# Substitutions in a nanobody modelled against a Longispora anti-sigma factor antagonist

The target is an anti-sigma factor antagonist from Longispora, or possibly one domain of that protein. The binding site spans a strand near its N-terminus and one face of a neighbouring helix. Every structure and binding outcome described here is computed, and none has been measured.

Target sequence: MTFAVDVADLGGRQILVTVSGEIDYATAPDLRAAISEAIDTLNPTRIRVDLARVTLLDSTGIGILVVAYRISRQMGIDFSVYNQNALVDRVLTAVGVRDLLCPPAAPAQQLVPRSRSTLTDRAEDSAV

Starting nanobody sequence: EVQLVESGGGLVQAGGSLGLSCSASGLTYTITKRGWYRQAPGKQREFVARILNEHVRLYADTVKGRFTISRDNAKNTVYLQMNSLKPEDTAVYYCSSIDINDRQYWGQGTLVTVSS

Predicted starting complex, target first:
Amino acid sequence: MTFAVDVADLGGRQILVTVSGEIDYATAPDLRAAISEAIDTLNPTRIRVDLARVTLLDSTGIGILVVAYRISRQMGIDFSVYNQNALVDRVLTAVGVRDLLCPPAAPAQQLVPRSRSTLTDRAEDSAV
Amino acid sequence: EVQLVESGGGLVQAGGSLGLSCSASGLTYTITKRGWYRQAPGKQREFVARILNEHVRLYADTVKGRFTISRDNAKNTVYLQMNSLKPEDTAVYYCSSIDINDRQYWGQGTLVTVSS
């Protein structure tokens, strides 16, 4: 798979960064440039990095993602990474940055309806 | 210092395809970013696509998946391949370039009309 980074402006100041191929020493600068350009051009409040098509992520690529996260946080931008395959997910876990970059997919139950039961007898609890 | 000339605009039916090109001349070695914007009647100019290099591309959500930006550095030319065109894509399309000092240059535009 050829390396590529595509940035999509989703509207509402949200952007999607889609990465394909291998993120390593040779390609990490392009990923950094794409994220920096997205911020400069689109002025987002949220950045999501979709790694579904990423086949390799090495320490250089991880470093770029961590720096992008830290810069985004300093600027008030919500930054996250998702859709990584099992191999990439294990790498992020082993390096200790998975929880930083990939917040829980659905903390909907932290939304715990404030521990009160639904005010109706709907079955919304079962759908979660 | 940089001159941009678009071509390839025209009339096309909805669902069709059209390719735009933009040739740059002048101090082209200073250009770091190339892109496309468009302006529909009665609307503000909006971002369509930008390419930084052969690996890094940016798209507006309204064109993602349908439009592809590319470039040929030997010809100082950037392209916009537009597929699955919709009447909403009707606009004057402007080539844009940004140099190393963040100065932005514009072409004069090429009209794309998408009919039902």
């Amino acid at each position: 798979m050829t390396f590529a980074v595509d940035v999509a402006d989703l509207g509402g100041r949200q952007i999607l960064v889609t990465v394909s191929g291998e993120i390593d020493y040779a390609t990490a600068p392009d990923l950094r440039a794409a994220i920096s350009e997205a911020i400069d051009t689109l002025n987002p409040t949220r950045i999501r990095v979709d790694l579904a098509r990423v086949t390799l992520l090495d320490s250089t690529g991880i470093g770029i993602l961590v720096v992008a996260y830290r810069i985004s946080r300093q600027m008030g931008i919500d930054f996250s990474v998702y859709n990584q395959n099992a191999l990439v997910d294990r790498v992020l876990t082993a390096v200790g940055v998975r929880d930083l970059l990939c917040p829980p997919a659905a903390p909907a139950q932290q939304l715990v309806p404030r521990s009160r039961s639904t005010l109706t007898d709907r079955a919304e609890d079962s759908a979660v | 210092e940089v001159q941009l000339v678009e071509s390839g605009g025209g009339l096309v039916q909805a669902g069709g395809s059209l390719g735009l090109s933009c040739s740059a001349s002048g101090l082209t070695y200073t250009i770091t970013k190339r892109g496309w914007y468009r302006q529909a009647p009665g609307k503000q100019r909006e971002f369509v696509a930008r390419i930084l290099n052969e690996h890094v591309r940016l798209y507006a959500d309204t064109v993602k998946g349908r439009f592809t930006i590319s470039r040929d550095n030997a010809k100082n030319t950037v392209y916009l391949q537009m597929n699955s065109l919709k009447p909403e894509d009707t606009a004057v399309y402007y080539c844009s370039s940004i140099d190393i000092n963040d100065r932005q240059y514009w072409g004069q535009g090429t009209l794309v009309t998408v009919s039902s």

Residues are numbered sequentially along each chain, without an antibody numbering scheme. In the starting model, the binder's CDR2 pairs backbone to backbone with the target strand at Val5, Val7 and Asp9. Binder side chains also reach the target helix between Asp30 and Leu42. All substitutions are in the binder, and each design is built on and compared with the reference, meaning the best design so far.

## Design 1: H55N

Binder His55, in CDR2, packs against target Phe3 and Asp30 and hydrogen-bonds to the Phe3 backbone, while its own backbone pairs with target Val5. The H55N variant's predicted grip on the target is tighter than before, and it becomes the reference.

Asn55 retains the Phe3 packing and the Val5 pairing. It gives up the bond to the Phe3 backbone, and it now hydrogen-bonds to Asp30 instead of packing against it. A small amide that donates a hydrogen bond probably suits this carboxylate better than the imidazole ring does.

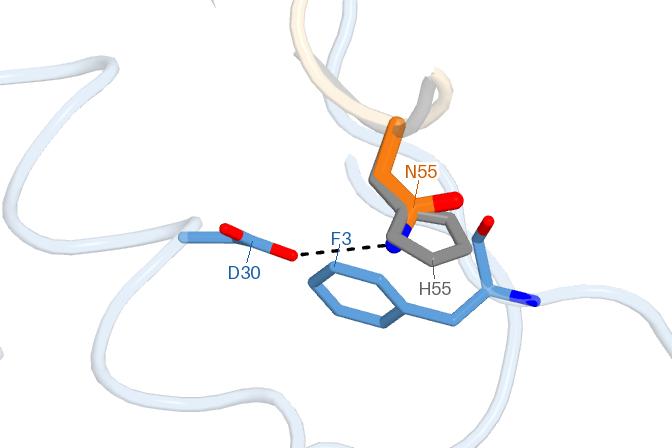
H55N beside target Phe3 and Asp30, with the old side chain in gray, the new one in orange and target residues in blue. Dashes in these pictures mark polar contacts in a single prediction; the text counts only contacts that most of the models share.

## Design 2: R57K and Y59W

Both positions lie in CDR2 and meet the target through their backbones, Arg57 at target Val5 and Val7, and Tyr59 at target Val7 and Asp9. By the model's reckoning, this variant is a stronger binder than the reference, so both substitutions are carried forward.

Lys57 and Trp59 make the same backbone hydrogen bonds as their predecessors. The contacts therefore do not explain the gain, and this design cannot assign it to either substitution.

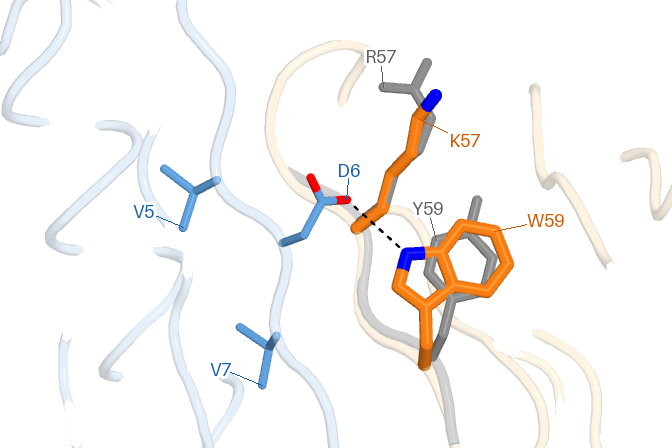
R57K and Y59W near target Val5, Asp6 and Val7, with the two designs superimposed.

## Design 3: L58H

Binder Leu58, in CDR2, packs against Val7 on the target strand and against Glu37 and Ala38 on the helix. Against the reference, L58H is predicted to leave the nanobody a far poorer binder, and it is not kept.

The model finds no reliable placement for this variant. Leucine bridges strand and helix with a nonpolar side chain, and a flat, polar imidazole probably fits that space badly and is costly to bury.

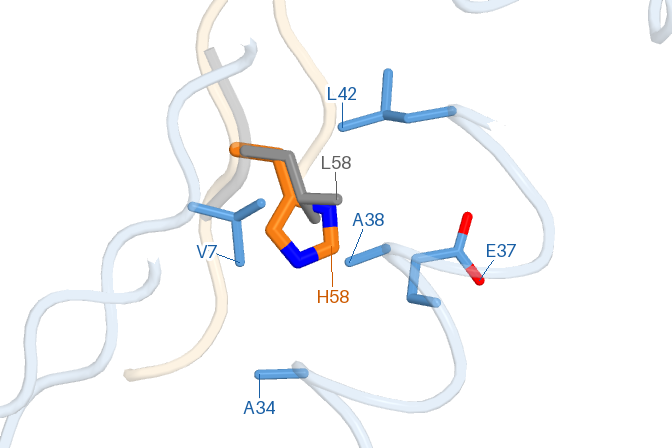
L58H among target Val7, Glu37 and Ala38, with the two designs superimposed.

## Design 4: L58I and W59Y

Leu58 sits against target Val7, Glu37 and Ala38, and the adjacent Trp59 pairs with the backbone of target Val7 and Asp9. Together, L58I and W59Y greatly weaken predicted binding, so the reference stands.

Ile58 still touches Val7 and Glu37 but no longer reaches Ala38. Tyr59 keeps the backbone pairing, and binder Asn55 gains packing against target Asp30. Isoleucine is as hydrophobic as leucine but branches closer to the backbone, so the missing Ala38 contact suggests a mismatch of shape. W59Y may also contribute.

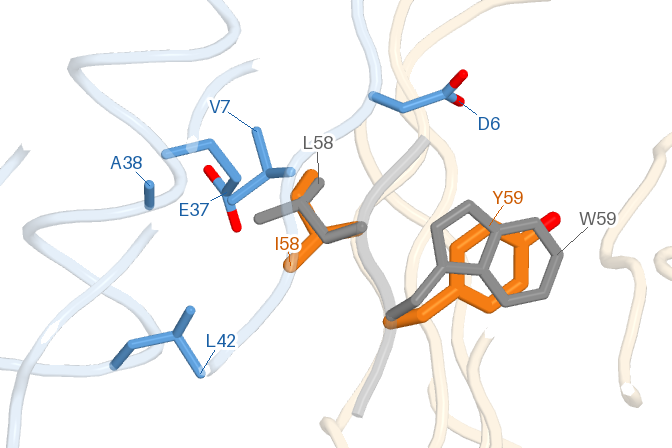
L58I and W59Y near target Val7, Glu37 and Ala38.

## Design 5: K33R, K57R and Q104E

Binder Lys33, in CDR1, packs against target Glu37 and forms a salt bridge with it. Lys57 pairs with the backbone of target Val5 and Val7, and Gln104, in CDR3, has no persistent target contact. In the prediction, the binder bearing all three substitutions outperforms the reference and replaces it.

Arg33 keeps the salt bridge without the packing, the restored Arg57 keeps the backbone pairing, and Glu104 also makes no lasting contact. Arginine's guanidinium group may engage the carboxylate more favourably than lysine's amine, but no single substitution can be credited.

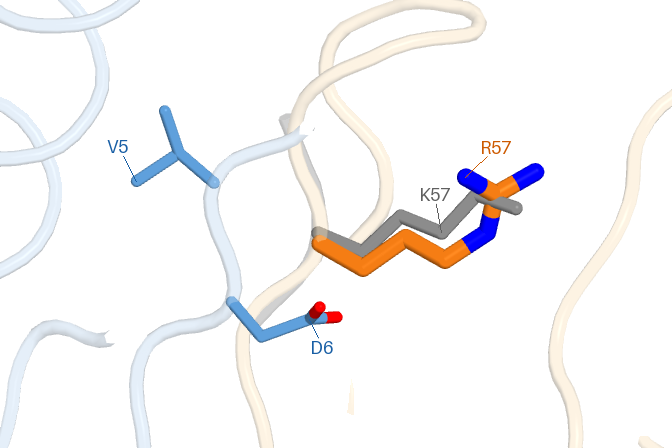
K57R beside target Val5 and Asp6.

## Design 6: R33K, L52R and R57S

Arg33 forms the salt bridge to target Glu37, Leu52 in CDR2 packs against target Ala33 and Glu37, and Arg57 pairs with the target strand. This variant's modelled grip is far looser than the reference's, and it is set aside.

No dependable pose emerges. Lys33 is compatible with the pose in earlier designs, so the other substitutions are likelier causes. Arg52 puts a long, charged side chain where leucine lay against the helix, and serine may support the strand conformation less well than arginine at position 57.

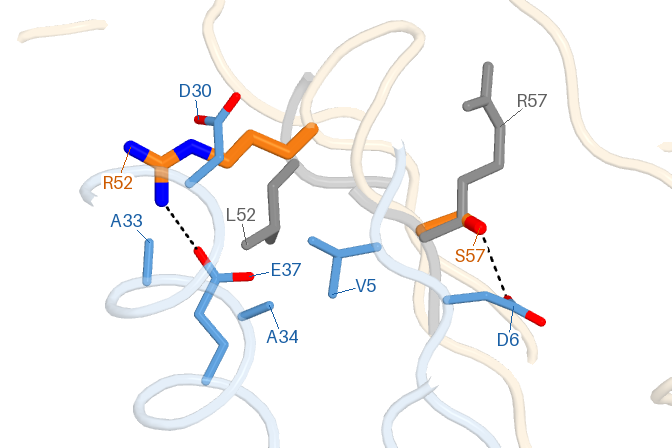
L52R and R57S near target Val5, Asp6, Ala33 and Glu37.

## Design 7: N53G and L58T

Binder Asn53, in CDR2, hydrogen-bonds to target Asp30, while Leu58 packs between target Val7 and the helix. By the model's reckoning, the variant binds much more weakly than the reference, which is retained.

Its position on the target is uncertain. Glycine has no side chain to offer Asp30 and makes the loop more flexible, while threonine is shorter and more polar than leucine. Either change could account for the loss.

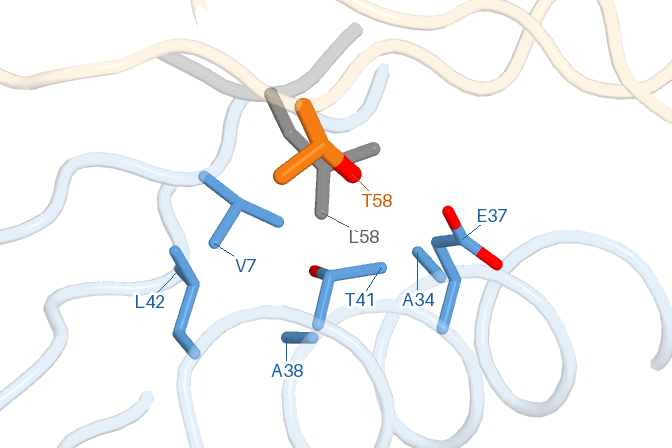
L58T among target Val7, Glu37 and Ala38.

## Design 8: R33K, E54K and W59Y

Arg33 is salt-bridged to target Glu37, Glu54 in CDR2 has no persistent target contact, and Trp59 pairs with target Val7 and Asp9. These substitutions are predicted to leave the nanobody a poorer binder than the reference, and none is carried forward.

Lys33 forms the salt bridge and packs against Glu37, Lys54 makes no lasting contact, and Tyr59 preserves the pairing. The contacts give no clear reason for the decline, although R33K and W59Y each reverse part of an earlier favourable step.

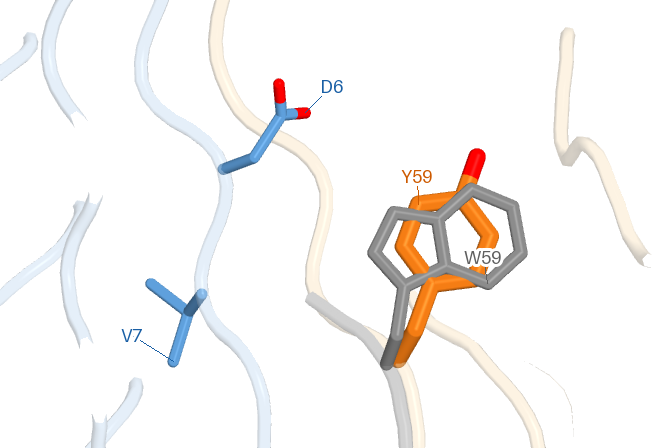
W59Y beside target Asp6 and Val7.

## Design 9: N53H and R57W

Asn53 hydrogen-bonds to target Asp30, and the Arg57 backbone pairs with target Val5 and Val7. N53H and R57W together sharply weaken predicted binding, leaving the reference unchanged.

The model cannot place this variant with confidence. Histidine may not reproduce asparagine's hydrogen-bond geometry. Tryptophan adds bulk and removes a positive charge near target Asp6, a charge that both arginine and lysine supply. These effects cannot be separated here.

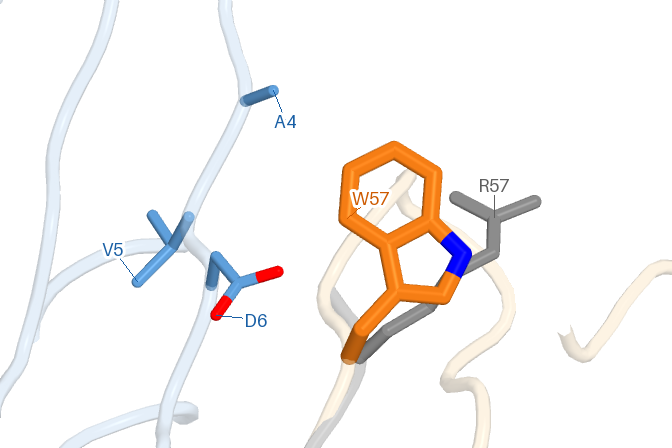
R57W beside target Ala4, Val5 and Asp6.

## Design 10: L52R and L58T

Both leucines lie against the target helix, Leu52 at Ala33 and Glu37, and Leu58 at Glu37 and Ala38 as well as at Val7 on the strand. The binder bearing L52R and L58T falls far short of the reference in the prediction and is dropped.

No reliable pose is found, plausibly because nonpolar packing is disrupted at both positions. Any attraction between Arg52 and target Glu37 appears unable to compensate. Each substitution also occurs in an earlier design with a large predicted loss, but neither is tested alone.

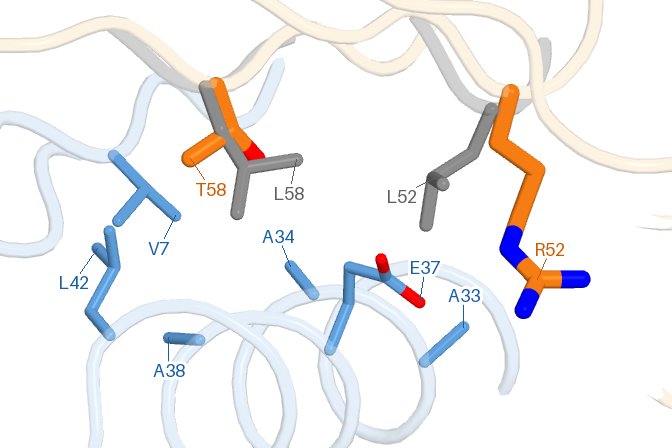
L52R and L58T near target Val7, Ala33, Glu37 and Ala38, with the two designs superimposed.

## Design 11: R33K and W59Y

Arg33 engages the charge of target Glu37, and Trp59 meets the backbone of target Val7 and Asp9. The variant's computed grip is looser than the reference's, so Arg33 and Trp59 stay.

As in design 8, Lys33 keeps the salt bridge and adds packing, and Tyr59 keeps the pairing. The decline seen there thus does not require E54K. At least one of Arg33 and Trp59 appears preferable to its replacement, for reasons the contacts do not reveal.

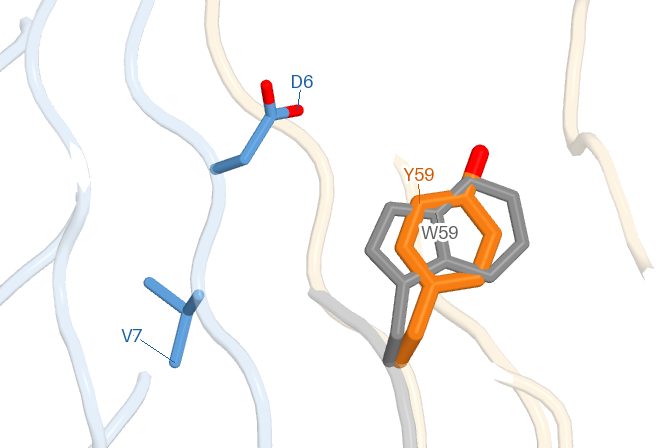
W59Y next to target Asp6 and Val7.

## Design 12: L58D

Leu58 occupies the space bounded by target Val7, Glu37 and Ala38. By the model's reckoning, the L58D variant is a far weaker binder than the reference, and leucine is kept.

The variant has no well-defined pose. Aspartate offers little nonpolar surface and would bring a negative charge next to target Glu37, so lost packing and charge repulsion probably act together.

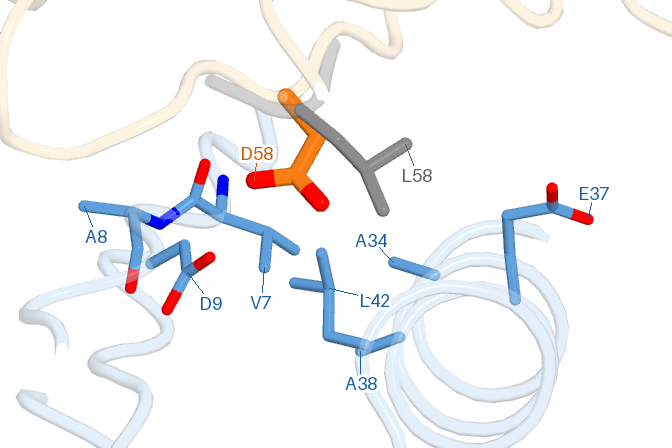
L58D among target Val7, Glu37 and Ala38, with the two designs superimposed.

## Design 13: L58W

Leu58 links Val7 on the target strand with Glu37 and Ala38 on the helix. L58W is predicted to leave the nanobody a much poorer binder than the reference, and it is not adopted.

Again the model gives no trustworthy placement. Tryptophan is largely hydrophobic, but its indole is probably too big for the space. Taken with the other replacements at position 58, this suggests that size and shape matter as well as nonpolar character.

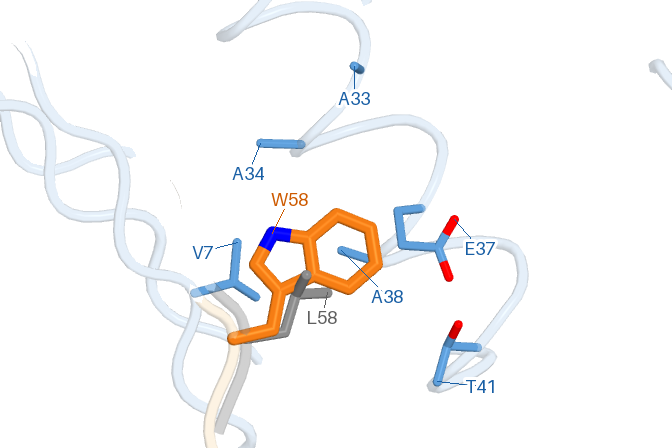
L58W among target Val7, Glu37, Ala38 and Thr41, with the two designs superimposed.

## Design 14: R33N

Binder Arg33 contacts the target through its salt bridge with Glu37. R33N weakens predicted binding, and the reference stands.

Asn33 still reaches Glu37, but with a neutral hydrogen bond, and binder Arg50 loses its hydrogen bond to target Thr41. Because this substitution is made alone, it supports the inference that a long, positively charged side chain suits position 33 better than a short amide.

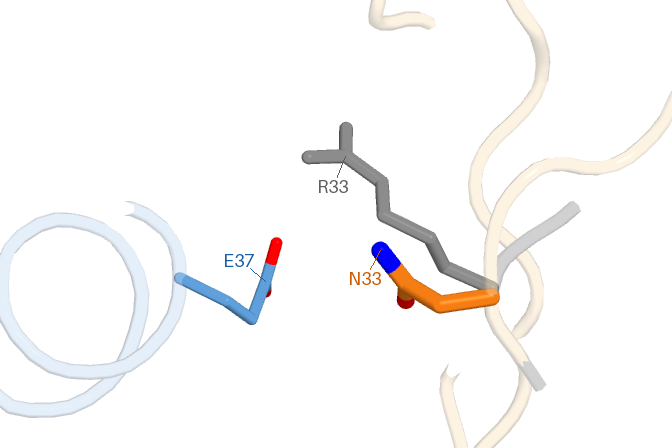
R33N beside target Glu37.

## Design 15: R50K, L52F and N55P

All three positions are in CDR2. Arg50 packs against target Glu37, forms a salt bridge with it and hydrogen-bonds to target Thr41. Leu52 rests on target Ala33 and Glu37, and Asn55 contacts target Phe3, Val5 and Asp30. The binder bearing these substitutions is predicted to underperform the reference by a wide margin and is not kept.

Its pose is unresolved. Lysine may not span Glu37 and Thr41 as arginine does, and phenylalanine may crowd the helix. Proline cannot hydrogen-bond to Asp30 through its side chain and constrains the backbone where strand pairing begins. Any of these could be responsible.

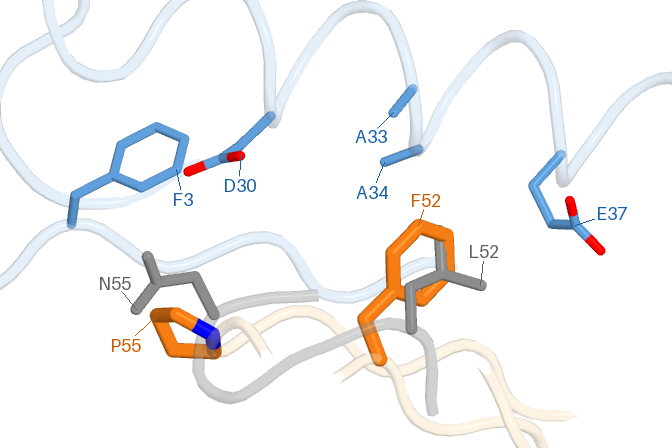
L52F and N55P near target Phe3, Asp30, Ala33 and Glu37.

## The best design: K33R, H55N, Y59W and Q104E

Design 5 is the best overall. It is predicted to bind far better than the starting nanobody, and its interface is modelled with confidence.

Final sequence: EVQLVESGGGLVQAGGSLGLSCSASGLTYTITRRGWYRQAPGKQREFVARILNENVRLWADTVKGRFTISRDNAKNTVYLQMNSLKPEDTAVYYCSSIDINDREYWGQGTLVTVSS

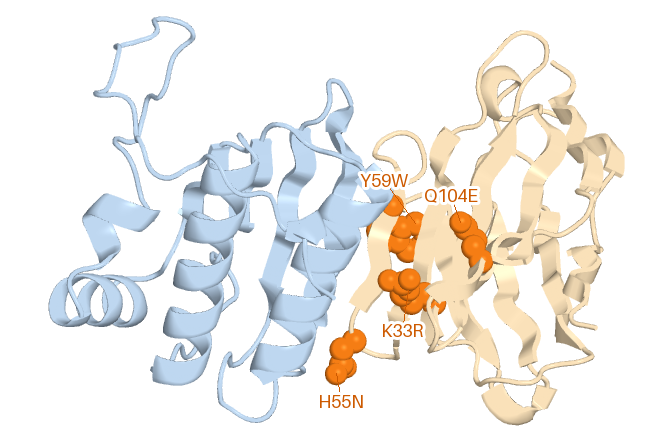
The final complex, with the target in pale blue, the binder in pale orange and the side chains that differ from the start as orange spheres.

## What the predictions favour against this target

The modelled interface rests on backbone pairing between binder residues 55, 57, 59 and 61 and the target strand from Val5 to Asp9. The predictions favour leucine at binder position 58, between target Val7, Glu37 and Ala38. Every replacement tried there, whether polar, charged, larger or differently branched, comes with a large predicted loss, and histidine, aspartate and tryptophan each cause one alone.

On the helix, the predictions favour positive charge facing target Glu37, supplied by binder Arg33 and Arg50, and small amides facing target Asp30, supplied by Asn53 and Asn55. Leu52 and Val56 add nonpolar packing. The evidence is most direct for positions 33 and 55, since 50, 52 and 53 change only in combinations. Framework residues Phe47, Asp61 and Lys64 complete the interface, although they are never varied.

Arginine or lysine at binder position 57 and tryptophan at 59 accompany the better predictions, though the contacts there involve only the backbone, and Glu104 has no demonstrated role. The predictions argue against replacing Leu58 or removing the charge at position 33. More tentatively, they disfavour bulky or charged residues at 52, loss of the amide at 53, serine or tryptophan at 57, and proline at 55.